# Replacing residues in a nanobody against an IS110 family transposase

Our target is an IS110 family transposase from Pseudanabaena.

Target sequence: MNNSNEVLDVLGIDISKAKFDVALIQGNAKIKSKVFGNNPEGFAELQEWLNLQNVTNLHSCMEATSTYGNALARFLVEAGYKVSIVNPSRPKAFGKSELTSVR

Starting nanobody, numbered sequentially along its chain: QVQLVESGGGLVQAGGSLRLSCAASGFPNPVPYMYWYRQAPGKEREWVAAILGTGDIPEYADSVKGRFTISRDNAKNTVYLQMNSLKPEDTAVYYCYVLGKPTYWGQGTQVTVSA

Computed backbone of the complex, before any changes:
């Protein structure tokens, strides 16, 4: 579903073993941030939080530095969101990069 | 019309068993993420178990591991919670929860475990 008029929200994700931090970017709105548990309850809380922000079309970005993000990435894909895995070796000169392949 | 219908609650003695069911209807697609929560009087609602994704991966809260088993019949969009070795602390209203856009809650079914 590619529509040039469709608004695309962006979610940057910093994942660890026990938790993940997100930053939601919606057009010109101020960036909203929150922390969730890296577990099934945290995934439910994330979805509820996104619903409160009226997120419908989302591109999520996380780094491929560990396996801790695998469950979250699967959840996001199955929820119908786009997920990009950032290659850390490529964007190192610019810090965290949001460019990568879409799965 | 989205509906979640829980059943199977009741009164049981400690050490007993109950099987809860939650039938989900009116969803436009199969529902990959279904959860059980519970709420005891005066306490916050707490997560109990989930069946995750199209692979039907079960996950449990620590307090119920080894005693409760979640399962799903995808053809019927129905999730089950088999509750064994019940304790008085399991007394609560049990809610079915479907994760989506938006999320949905059932009306709940009372489980009472007597000493």

Every structure and binding effect we discuss is inferred by computation, and none is measured.

## Pro32Lys, Tyr35Phe and Glu59Val

We begin with three replacements, which together are predicted to destabilize the complex greatly. In the starting design, our template, the binder's Tyr35 hydrogen-bonds to the backbone of target Pro40 and lies against Pro40 and Ala44. Binder Glu59 also meets Pro40, while Pro32 grazes target Glu78. The variant has no reliable pose. Phenylalanine lacks tyrosine's hydroxyl, a possible cost, but we cannot separate the three effects.

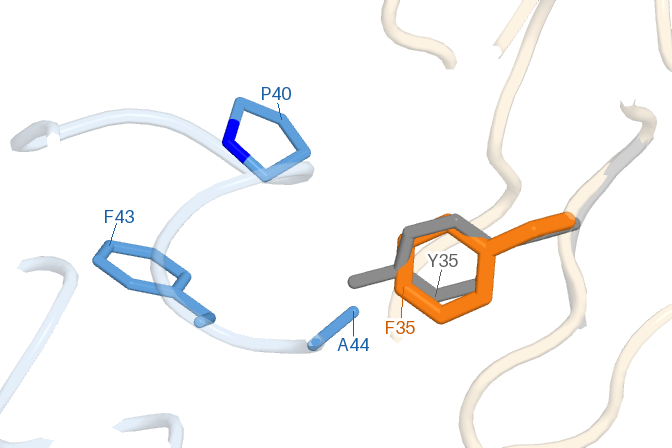
Tyr35Phe is overlaid on the template's pose by target Pro40, Phe43 and Ala44, with the old side chain gray, the new one orange and target residues blue. Throughout, dashed lines are the polar contacts of just the one model drawn; only those that persist from model to model count as bonds in the text.

## Gly100Pro

This CDR3 replacement is predicted to destabilize the complex severely. The template's Gly100 makes a backbone hydrogen bond to target Asn51; with proline, the nanobody's placement becomes uncertain. Proline restricts the backbone and has no amide hydrogen, which may not suit the loop as it stands, with Pro102 close by.

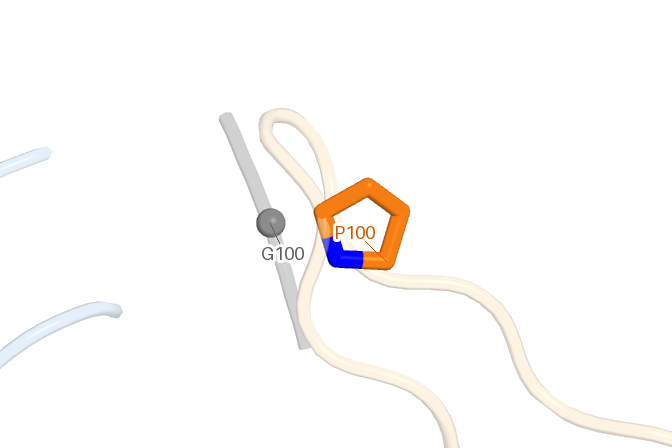
Gly100Pro is shown with no target residue near enough to draw.

## Gly55Asp

Here, in CDR2, predicted stability is essentially unchanged. Glycine only brushes target Arg74, and so does aspartate. You might expect a salt bridge from those opposite charges, but none appears, and we keep the template.

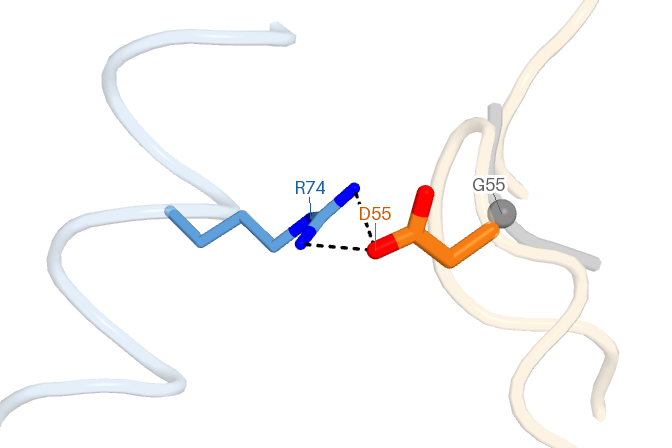
Gly55Asp is shown beside target Arg74.

## Leu99Phe

Phenylalanine at this CDR3 position is predicted to destabilize the complex sharply. Binder Leu99 nestles among Ala44, Gln47 and Phe75, all on target helices, and the variant yields no dependable pose. Both side chains are hydrophobic, so I suspect the larger, rigid ring simply fits poorly.

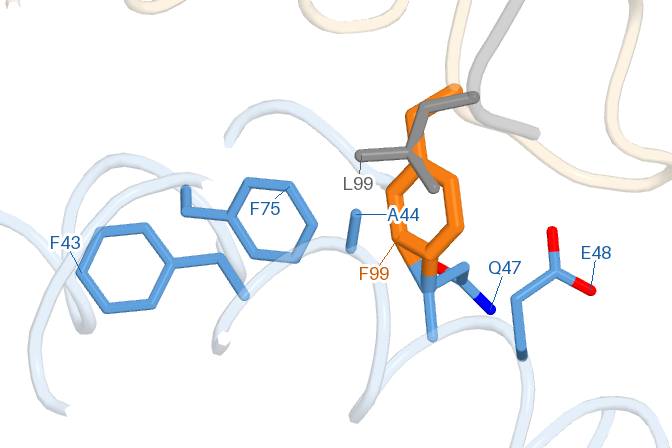
Leu99Phe is shown among target Phe43, Ala44, Gln47, Glu48 and Phe75.

## Gly53Leu

Again the replacement is predicted to destabilize the complex greatly. Gly53 in CDR2 hardly reaches target Glu78, yet leucine leaves the binding arrangement unresolved. So faint a contact explains little; perhaps the loop needs glycine's small size or backbone freedom.

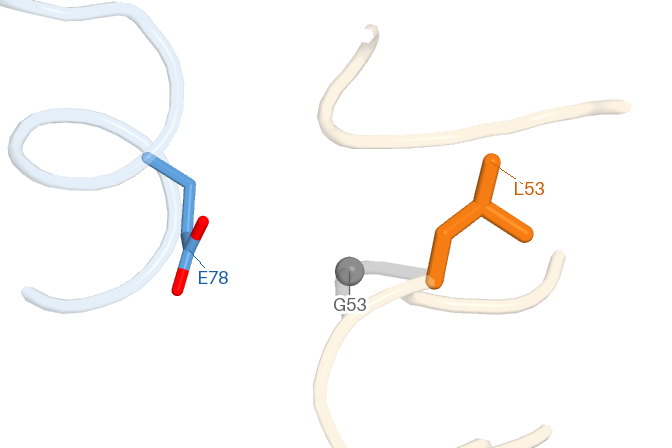
Gly53Leu is shown near target Glu78.

## Tyr33Ser

Serine in CDR1 is predicted to destabilize the complex, though less drastically. The binder's Tyr33 rests against target Phe75 and Glu78 and hydrogen-bonds to Glu78. Serine retains only a glancing contact with Glu78. It still has a hydroxyl, but apparently lacks the reach and surface of the ring.

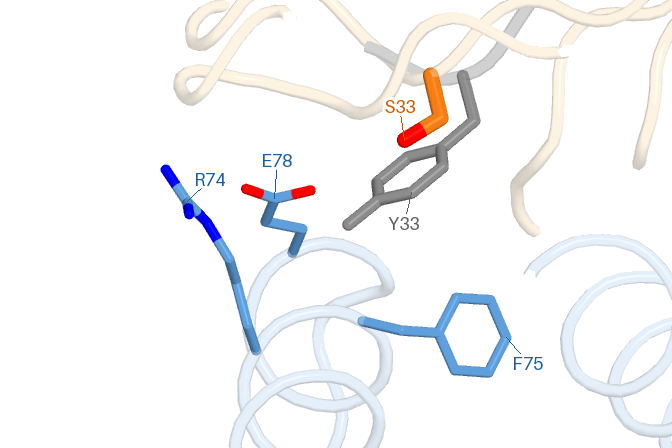
Tyr33Ser is shown with target Arg74, Phe75 and Glu78.

## Gly55Leu

Leucine at position 55 is predicted to stabilize the complex. Like glycine, it only skims target Arg74, so look at its neighbours. Binder Thr54 now packs against Glu78, while Tyr33 gives up its hydrogen bond to Glu78 and makes one to the backbone of Phe75. Since aspartate brought no gain, the nonpolar bulk may help settle the loop. We carry Leu55 forward in a new template.

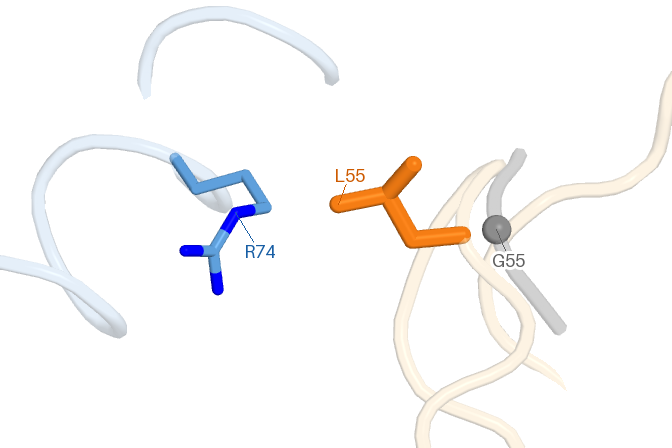
Gly55Leu is shown next to target Arg74.

## Tyr33Lys, Ala50Tyr and Ile57Val

Added to that template, this trio is predicted to destabilize the complex heavily. Binder Tyr33 had covered target Phe75 and Glu78, whereas Ala50 and Ile57, in CDR2, lay at the fringes of Pro40 and Arg74 respectively. No credible pose remains. Losing one ring or crowding in another could each be responsible.

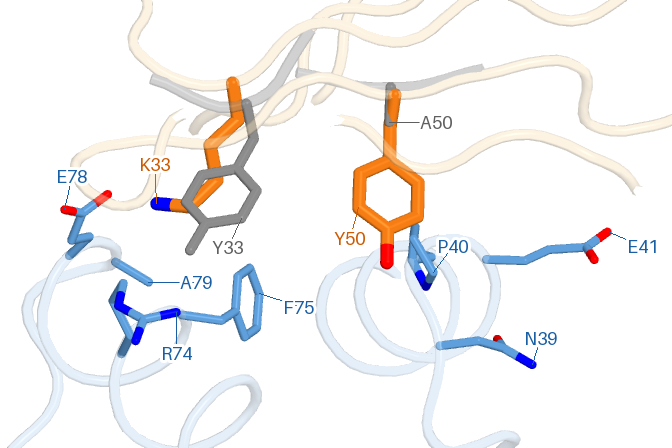
Tyr33Lys and Ala50Tyr are overlaid on the template's pose near target Pro40, Glu41, Phe75 and Glu78.

## Tyr35Asp, Leu52Phe and Leu99Ile

Together these are predicted to destabilize the complex by a wide margin. In the template, binder Tyr35 and Leu52 press on target Pro40, and Leu99 joins Tyr35 at Ala44. The variant cannot be placed with confidence. Aspartate brings charge to a largely nonpolar patch, and the other replacements alter its packing partners' shapes; any of these might matter.

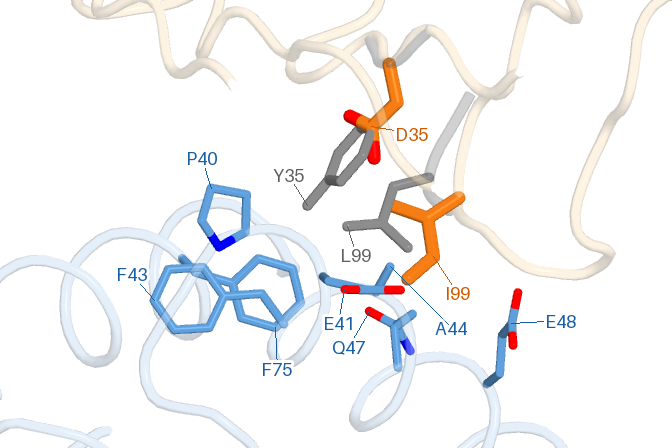
Leu99Ile and Tyr35Asp are overlaid on the template's pose near target Pro40, Ala44, Gln47 and Phe75.

## Thr54Arg, Tyr97Asn and Thr103Lys

This combination, too, is predicted to destabilize the complex greatly. Binder Thr54 holds target Glu78 through packing and hydrogen bonds. In CDR3, Tyr97 lies on Ala44 and bonds to Glu48, while Thr103 lightly touches Glu48 and Asn51. Positive charges near glutamates sound attractive, yet no settled pose emerges. Possibly the long side chains, or the missing ring, spoil the fit.

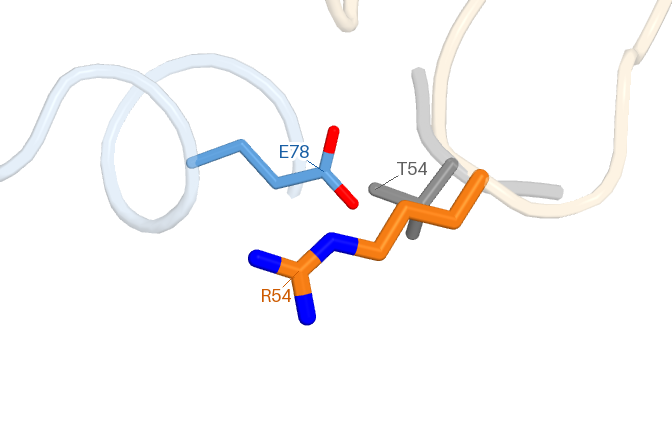
Thr54Arg is overlaid on the template's pose beside target Glu78.

## Val31Tyr, Gly100Pro and Pro102Lys

These three replacements are predicted to stabilize the complex. Binder Pro100 trades glycine's hydrogen bond to Asn51 for packing against target Phe75 and Ala79. Next door, the binder's Lys101 gains backbone hydrogen bonds to Gln47 and Asn51, and exchanges its bond to the backbone of Ala79 for one to that of Thr56. Leu99 lets go of Gln47. Neither Tyr31 nor Lys102 makes lasting contact with the target.

Remember that Gly100Pro alone was strongly unfavorable in the starting design. Removing Pro102 may let the loop accommodate the new proline, but Tyr31 and Leu55 also distinguish the two settings, so no single replacement earns the credit. All three join the template.

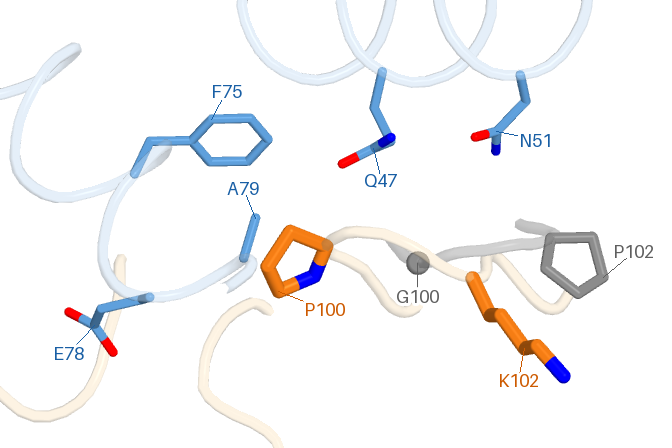
Gly100Pro and Pro102Lys are shown with target Gln47, Asn51, Phe75, Glu78 and Ala79.

## Tyr33Leu, Glu59Lys and Pro100Phe

Against the updated template, this variant is predicted to destabilize the complex severely. Binder Tyr33 and Pro100 both contact target Phe75, and Glu59 leans on Pro40. With all three replaced, the pose is indeterminate. Leucine cannot supply tyrosine's side-chain hydrogen bond and phenylalanine is bulkier than proline, although the charge reversal could also contribute.

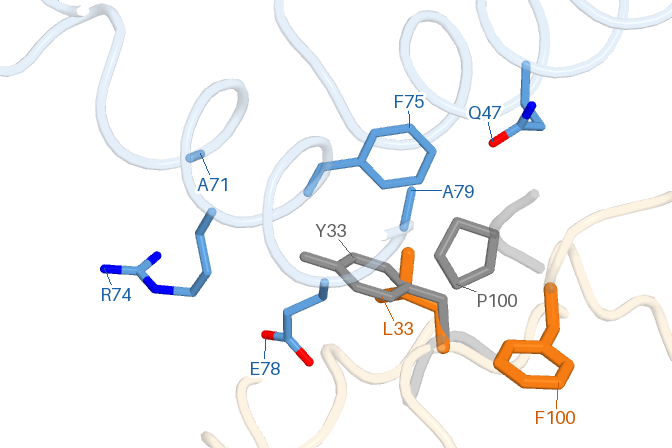
Tyr33Leu and Pro100Phe are overlaid on the template's pose near target Phe75, Glu78 and Ala79.

## Tyr33Trp, Pro100Arg and Thr103Asn

The prediction is that these destabilize the complex greatly. Both Tyr33 and Pro100 give way to larger residues at target Phe75, and the binder loses Thr103, which in this template packs and hydrogen-bonds with Glu48. We get no trustworthy pose. Crowding is plausible, but we cannot assign it to one position.

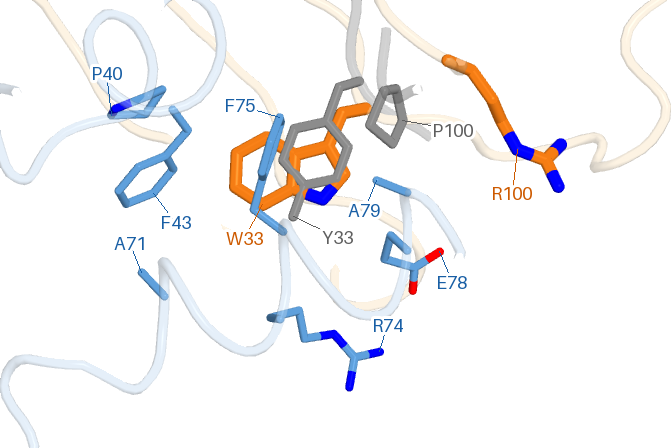
Tyr33Trp and Pro100Arg are shown with target residues including Arg74, Phe75, Glu78 and Ala79.

## Tyr33Lys

On its own, this replacement is predicted to destabilize the complex profoundly. Tyrosine packs on target Phe75 and Glu78 and bonds to the Phe75 backbone; lysine gives no convincing arrangement, despite the nearby negative charge. Alongside the serine result, this suggests that the site needs tyrosine's broad ring as well as a polar tip.

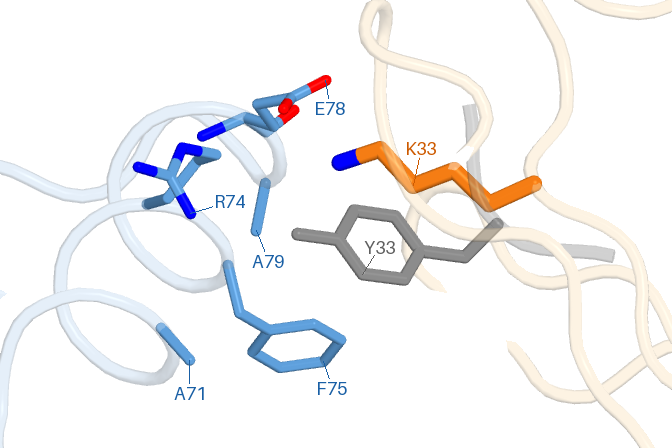
Tyr33Lys is overlaid on the template's pose near target Arg74, Phe75 and Glu78.

## Tyr35Trp, Gly53Tyr and Lys101Glu

This set is predicted to destabilize the complex strongly. The template has Tyr35 on target Pro40 and Ala44, Gly53 just reaching Glu78, and Lys101 against Tyr81, bonded to Gln47, Asn51 and Thr56. The variant's position is left in doubt. Enlarging Gly53 was costly before and might suffice here, but the other replacements disturb substantial contacts too.

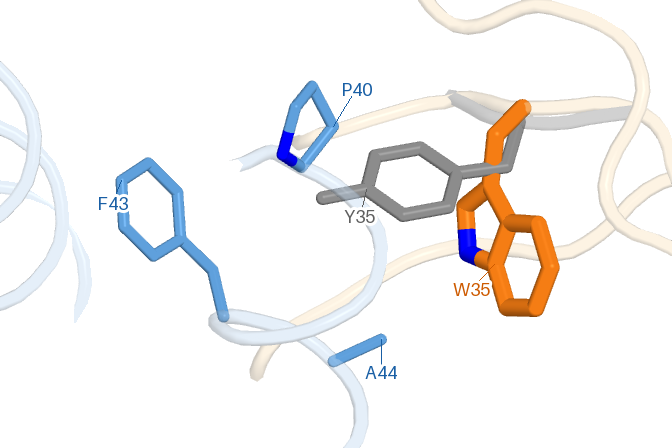
Tyr35Trp is overlaid on the template's pose by target Pro40, Phe43 and Ala44.

## Pro100His

Histidine alone is predicted to destabilize the complex greatly. Proline sits against target Phe75 and Ala79, whereas the variant has no well-defined pose. I infer that this version of CDR3 benefits from proline's compact nonpolar ring, its backbone constraint, or both.

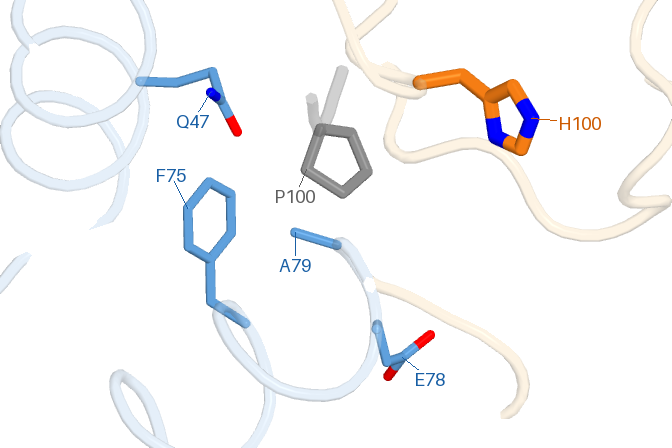
Pro100His is overlaid on the template's pose near target Gln47, Phe75, Glu78 and Ala79.

## What this target wants from a binder

Our best design carries Val31Tyr, Gly55Leu, Gly100Pro and Pro102Lys. Its modelled interface is confident, and it is predicted to form a far more stable complex than the starting nanobody.

Its sequence is: QVQLVESGGGLVQAGGSLRLSCAASGFPNPYPYMYWYRQAPGKEREWVAAILGTLDIPEYADSVKGRFTISRDNAKNTVYLQMNSLKPEDTAVYYCYVLPKKTYWGQGTQVTVSA

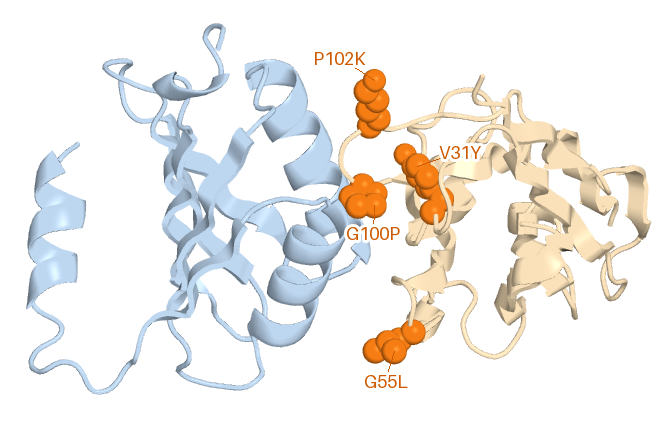
The whole complex is shown with the target pale blue, the binder pale orange and side chains that differ from the start as orange spheres.

The predictions favor closely fitted packing on the target's helices. Around target Pro40, that comes from binder Tyr35, framework Trp47, Leu52 and Glu59. Around Phe75, it comes from tyrosine at 33, leucine at 99 and proline at 100, the last favored only in the company of Tyr31, Leu55 and Lys102. Leucine is preferred at 55, where it now packs on Arg74.

Hydrogen bonds complete the modelled interface: binder Thr54 to Glu78, Tyr97 and Thr103 to Glu48, and Lys101 to Gln47, Asn51 and Thr56. These residues, like those around Pro40, were replaced only in groups or not at all, so their individual requirements are less certain.

The predictions argue against serine or lysine at 33, leucine at 53, phenylalanine at 99 and histidine at 100. Nor do they reward adding a charge merely because its opposite lies nearby. They favor preserving the fit, and judging each loop replacement together with its neighbours.